The target was a halobacterial output domain-containing protein.

Target sequence: MSTVDSSSTSAADGETSVSFAVVEAVSAAVETPPLELPPLARAIDPDALNALFTDSRPGSQVEFRYAGCVVTVRSDRTVTVSADD

Starting minibinder sequence: PKRRLEITVTRKDDDVIVTINGKELTYKGPGPDIRIIIEDDGDDKEVLNRYKFYIKVVVKLLGLEDQLEELFDLLKEALQ

Predicted complex (target, then binder):
């Protein structure tokens, strides 16, 4: 099995917020339990991140750095994690 | 062509550079590197209101609430 370049997690309404999906995807990508990761709030306000996707249009995305990774969140709530150089 | 908004926030030394569709403003302060890309084919009023919402969120992330009107002016120029 080749490596998973990204840990993609789709957050659906009513179960998982975008902020939670980000932490889970990064946790998987860096193989670190969520409680051992830096707080997401140090990288980006979780409420602001969630607000960006409340009424987002298809094709929208937000990219930011968190926990040594580049994190991309898309309008379908897919989260992609890649290494920060 | 559809409307595209790209907001980038880049740290450079003690400055934060906010770019909206290639138009730059520089501010003092901390800030994360963020890139927001929105593609939207709504009517002009809906698009402007949505883009203003995104600017408000970015302003709050950066602690730039006092600069909100300047950034709205930049957005309006960027969408012309």
């Amino acid at each position: 099995m080749s490596t998973v370049d990204s840990s993609s997690t789709s957050a659906a309404d009513g179960e998982t917020s975008v902020s939670f999906a980000v932490v889970e995807a990064v946790s998987a990508a860096v193989e670190t339990p969520p409680l051992e990761l830096p707080p997401l709030a140090r990288a980006i306000d979780p409420d602001a991140l969630n607000a960006l996707f409340t009424d987002s249009r298809p094709g929208s995305q937000v990219e930011f750095r968190y926990a040594g990774c580049v994190v991309t969140v898309r309008s379908d709530r897919t989260v992609t994690v890649s290494a920060d150089d | 062509p559809k409307r595209r908004l790209e907001i980038t926030v880049t740290r450079k030394d003690d400055d934060v550079i906010v770019t909206i569709n290639g138009k730059e403003l520089t501010y003092k302060g901390p800030g994360p590197d963020i890139r927001i890309i929105i593609e939207d084919d709504g009517d002009d009023k809906e698009v402007l209101n949505r883009y203003k919402f995104y600017i408000k969120v970015v302003v709050k992330l950066l602690g730039l609430e006092d600069q909100l009107e300047e950034l709205f002016d930049l957005l309006k120029e960027a969408l012309q």

All structures and binding outcomes were computed, and none was measured experimentally.

Trial 1 changed the starting binder by D33I, E39D and Y54W. D33 had formed a salt bridge with target R65, E39 had grazed target R57, P58 and S60, and Y54 had packed against target L52. The combination was predicted to be about neutral for binding and was not kept. I33 lay against R65, D39 contacted target G59 and S60, and W54 spread over target A48, L49 and L52. Binder I36 and V57 lost L52, so gains and losses may have cancelled.

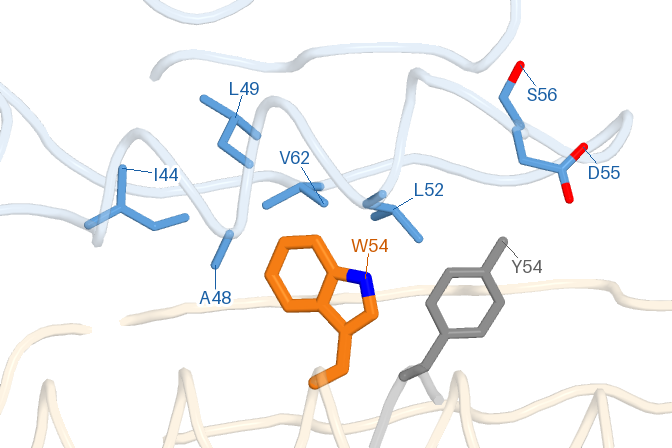
Y54W near target A48, L49 and L52, with the old side chain gray, the new one orange and target residues blue. In every panel, a dashed line is a polar contact in that particular model; the text follows the consensus of the predictions, so the two can differ.

Trial 2 made the single change Y54K, replacing the helix tyrosine that rested on target L52. Predicted binding improved greatly, and this design became the baseline. K54 still packed against L52 and added a hydrogen bond to target S60. Lysine probably suited the site by pairing a nonpolar stem with a flexible, hydrogen-bonding tip.

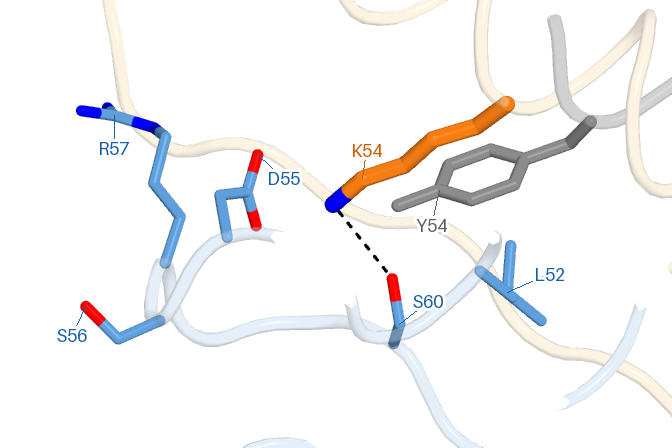
Y54K with target L52, D55 and S60.

Trial 3 introduced D33F in a binder loop, where the aspartate now only brushed target F64 and R65. The modelled interaction lost much of the baseline's strength. F33 packed against R65, and no other contacts shifted to explain the drop.

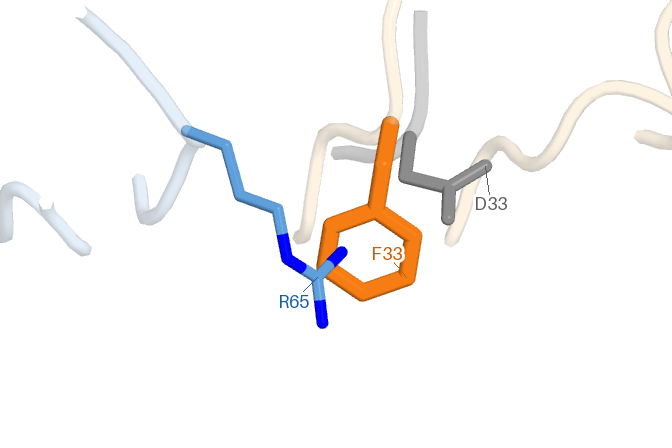
D33F beside target R65.

Trial 4 combined I37Y, D40G and R50N. On the binder's fourth strand, I37 had paired backbones with target Q61 and D40 had formed a salt bridge with target R57, while helix residue R50 had pressed against that same arginine. Binding was predicted to improve, and all three changes entered the baseline. Y37 kept the pairing, G40 made little contact, and N50 hydrogen-bonded to target D55 and the R57 backbone. Binder D44 and V47 now engaged R57, and binder I38 reached target P58. Relief of repulsion between the arginines plausibly helped, although no change was tested alone.

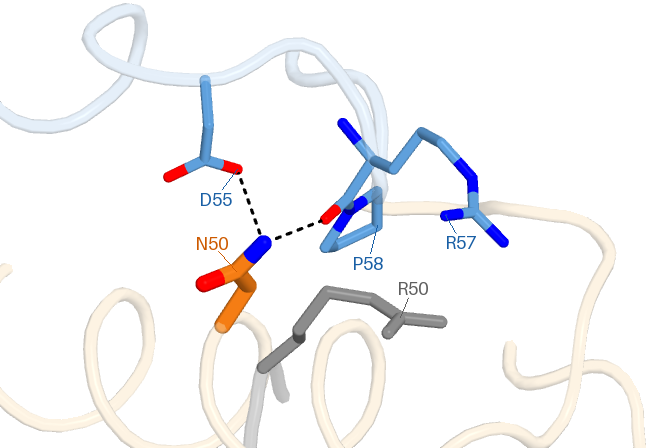
R50N with target D55, R57 and P58.

Trial 5 made V57I, at a binder helix residue covering target A48, A51 and L52. The computed effect on binding was roughly neutral, and valine was retained. I57 touched the same three residues, suggesting that the extra carbon was tolerated but added little.

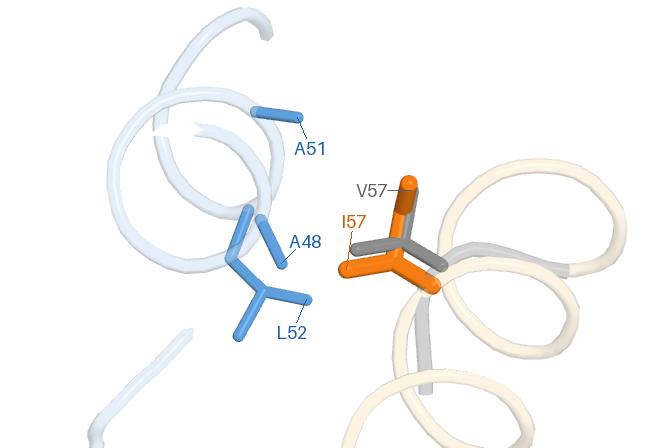
V57I against target A48, A51 and L52.

Trial 6 made I34L and Y37T on the binder strand. I34 had packed against target I44 and V62, and Y37 against its backbone partner, target Q61. Predicted binding improved, and the pair joined the baseline. L34 touched the target only lightly, T37 kept just the backbone bond, and binder V47 gained target P58. Threonine's preference for strands may have helped, but the contacts did not clearly explain the gain.

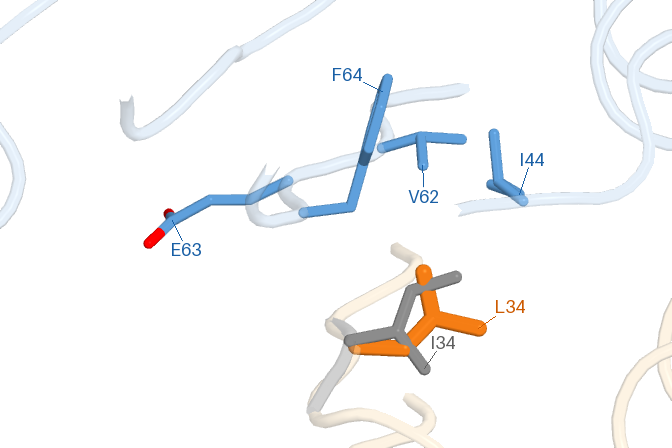
I34L near target I44, V62, E63 and F64.

Trial 7 paired K54N with L61H. In the baseline, K54 hydrogen-bonded to target S60 and the backbones of target L52, D55 and P58, while L61 covered target I44 and A48. The predicted interaction was far weaker than the baseline's. N54 merely packed against L52, and H61 gave up A48 while bonding to the backbone of target D45. Asparagine was probably too short to reach lysine's partners, though the polar histidine may also have contributed.

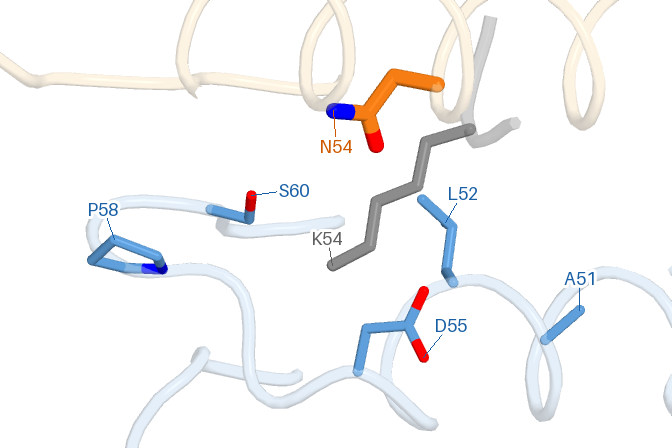
K54N with target L52, D55, P58 and S60.

Trial 8 made I36L, at a strand residue packed against target L52 and V62. Binding was predicted to weaken sharply. L36 kept both partners, so the contacts offered no explanation, although isoleucine's branching near the backbone may have suited the strand better.

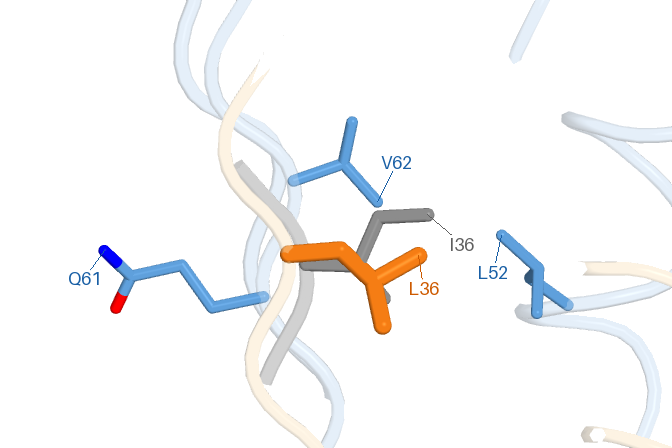
I36L with target L52, Q61 and V62.

Trial 9 combined D44E, N50R and L61I. D44 had formed a salt bridge with target R57, N50 had contacted target D55 and the R57 backbone, and L61 had covered target I44 and A48. The set was computed to be strongly destabilizing for binding. I61 kept its partners, but E44 found none, and R50 placed a positive charge against R57. Binder I38 and V47 also left target P58, pointing to disruption along this target loop.

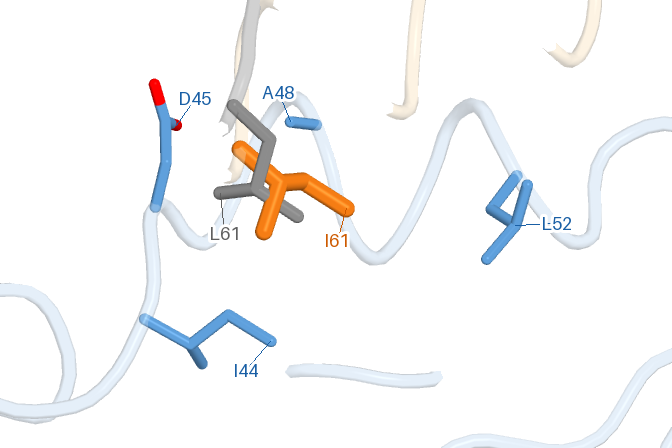
L61I near target I44, D45, A48 and L52.

Trial 10 made G40D and V57I. G40 had grazed target P58, and binder V57 had covered target A48, A51 and L52. Predicted binding deteriorated greatly. I57 kept those contacts, and binder D40 and E46 formed salt bridges with target R57, while binder D44 lost its own. Because V57I had been neutral on an earlier baseline, G40D was the likelier cause, perhaps by drawing R57 into a less favorable position.

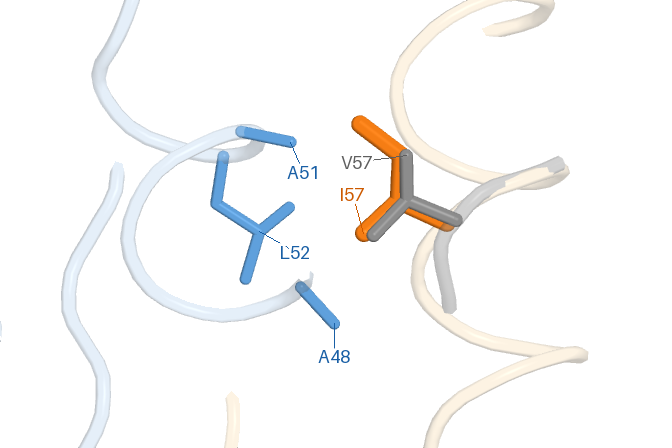
V57I beside target A48, A51 and L52.

Trial 11 introduced L34R, V47L and Y51L. L34 had lightly touched the target around I44 and V62, V47 had packed against target R57 and P58, and Y51 against P58. The modelled interaction lost a great deal of strength. R34 bonded to the backbone of target A43 and packed against target I44 and F64, but neither new leucine held a steady contact. The lost packing around P58 probably outweighed the additions.

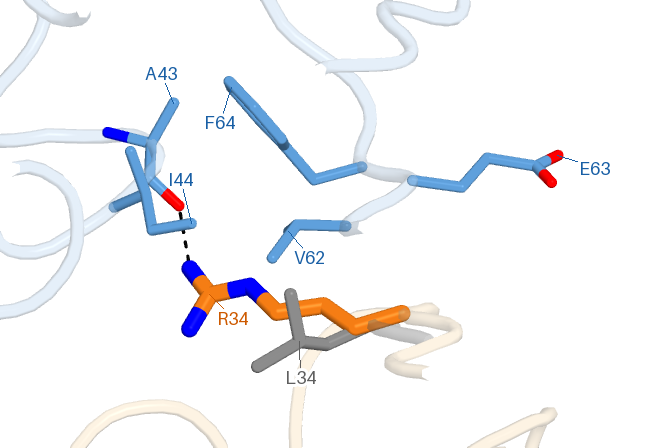
L34R with target A43, I44 and F64.

Trial 12 made N50R, F53R and V57I along the binder helix. N50 had contacted target D55 and R57, F53 had rested on target A51, and V57 on target A48, A51 and L52. Predicted binding weakened, though less than in the preceding trial. R53 formed a salt bridge with D55, and I57 kept its partners. R50 again met target R57, and the resulting repulsion may have outweighed the new bridge.

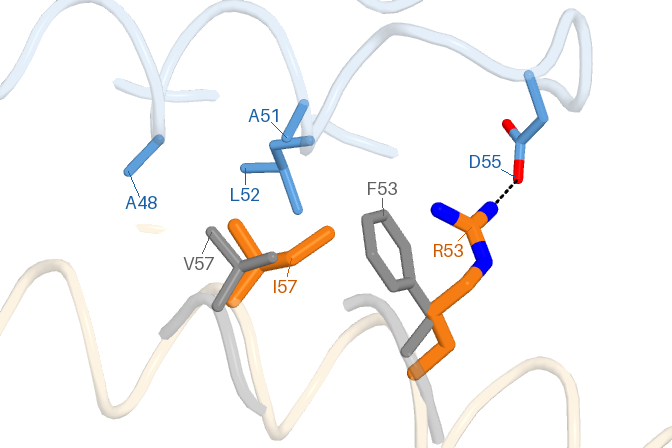
V57I and F53R with target A48, A51, L52 and D55.

Trial 13 combined T37V, D44Q and N50Q. T37 had paired backbones with target Q61, D44 had formed a salt bridge with target R57, and N50 had bonded to the R57 backbone. The changes were predicted to be highly destabilizing for binding. V37 preserved the pairing, but Q44 had no steady partner and Q50 only packed against R57. Losing both polar links to R57 was a plausible cause.

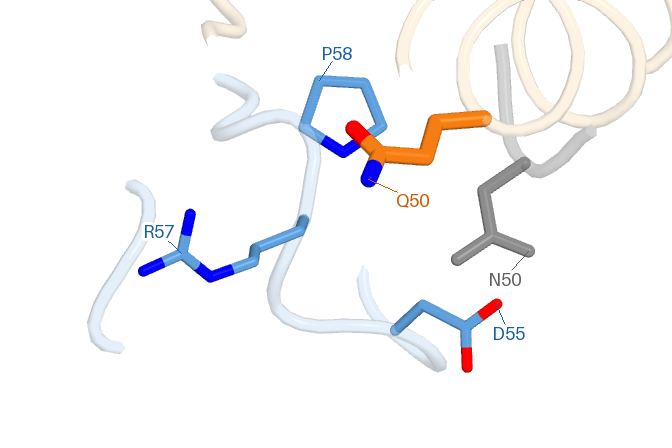
N50Q with target D55, R57 and P58.

Trial 14 made L61S, replacing the helix leucine that covered target I44 and A48. Computed binding deteriorated severely. The binder could not be placed reliably on the target, so no new contacts could be assigned. Serine was probably too small and polar for this hydrophobic patch.

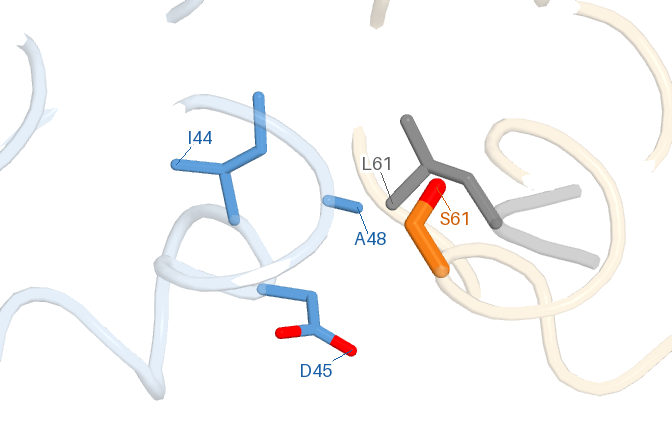
L61S near target I44, D45 and A48.

Trial 15 made D33A, I38V and L61I. D33 had brushed target F64 and R65, I38 had packed against target P58, and L61 against target I44 and A48. The predicted interaction fell far below the baseline in strength. A33 remained peripheral and I61 kept its partners, but V38 only skimmed target G59 and S60. The shorter valine may have failed to reach P58, though its effect was not isolated.

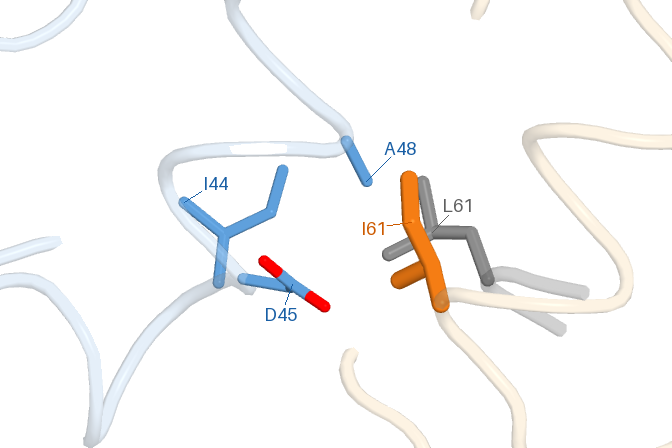
L61I with target I44, D45 and A48.

Trial 16 introduced P30K at a binder loop position with no steady target contact. Binding was predicted to be much weaker. K30 also had no partner, yet binder I36, I38 and D44 lost target L52, P58 and R57, respectively. Proline may have acted indirectly, by stiffening the loop ahead of the binding strand.

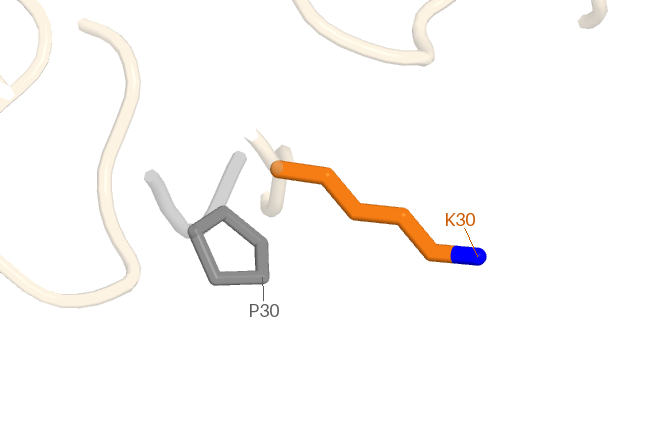
P30K, with no target residue close enough to be drawn.

Trial 17 made E39R, at a strand residue whose backbone paired with target G59. The change was modelled as strongly destabilizing for binding. R39 kept that bond and packed against G59, but binder D44 and V47 lost target R57, and binder I38 lost target P58. Reversing the charge near R57 may have unsettled that loop.

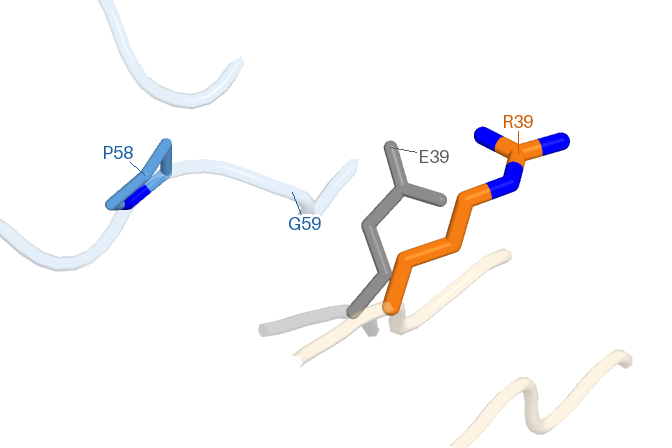
E39R beside target P58 and G59.

Trial 18 made Y51M, replacing the helix tyrosine packed against target P58. Predicted binding deteriorated markedly. M51 held no steady contact, and binder I36, I38 and D44 lost contacts too. Aromatic rings stack well on proline, which may explain why neither methionine nor the earlier leucine maintained this contact.

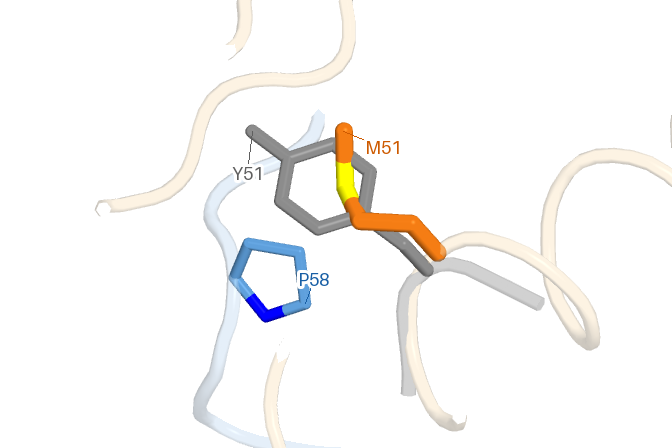
Y51M beside target P58.

The best design came from trial 6. It carried I34L, I37T, D40G, R50N and Y54K, had a confidently modelled interface, and was predicted to bind far better than the starting design.

Final sequence: PKRRLEITVTRKDDDVIVTINGKELTYKGPGPDLRITIEGDGDDKEVLNNYKFKIKVVVKLLGLEDQLEELFDLLKEALQ

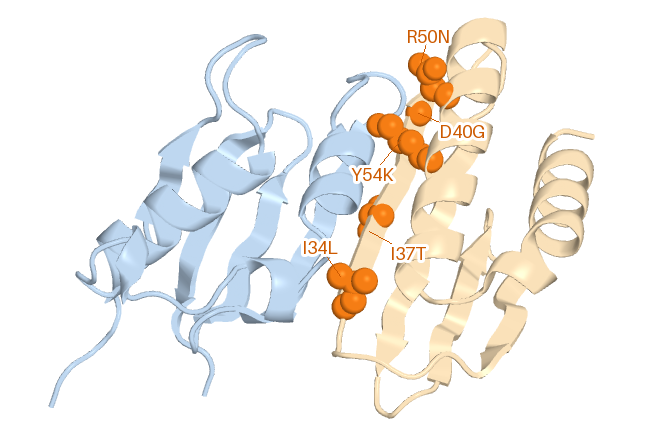
The final complex, with the target pale blue, the binder pale orange and side chains that differ from the start as orange spheres.

Overall, the predictions favored a binder strand whose residues 35, 37 and 39 paired backbones with target E63, Q61 and G59. Beside it, the target's hydrophobic surface was best met by isoleucine at binder position 36 against L52 and V62, valine or isoleucine at 57 against A48, A51 and L52, and leucine at 61 against I44 and A48. Binder F53 also covered A51.

Around the target loop from D55 to P58, the predictions favored a long hydrogen-bond donor, lysine, at binder position 54 and an aromatic ring at 51, supported by asparagine at 50, aspartate at 44, glycine at 40, and packing from I38 and V47. They disfavored arginine at binder positions 39 and 50 near target R57, serine at 61, phenylalanine at 33 and loss of binder P30. New salt bridges did not rescue designs that lost the existing contacts with target R57 and P58.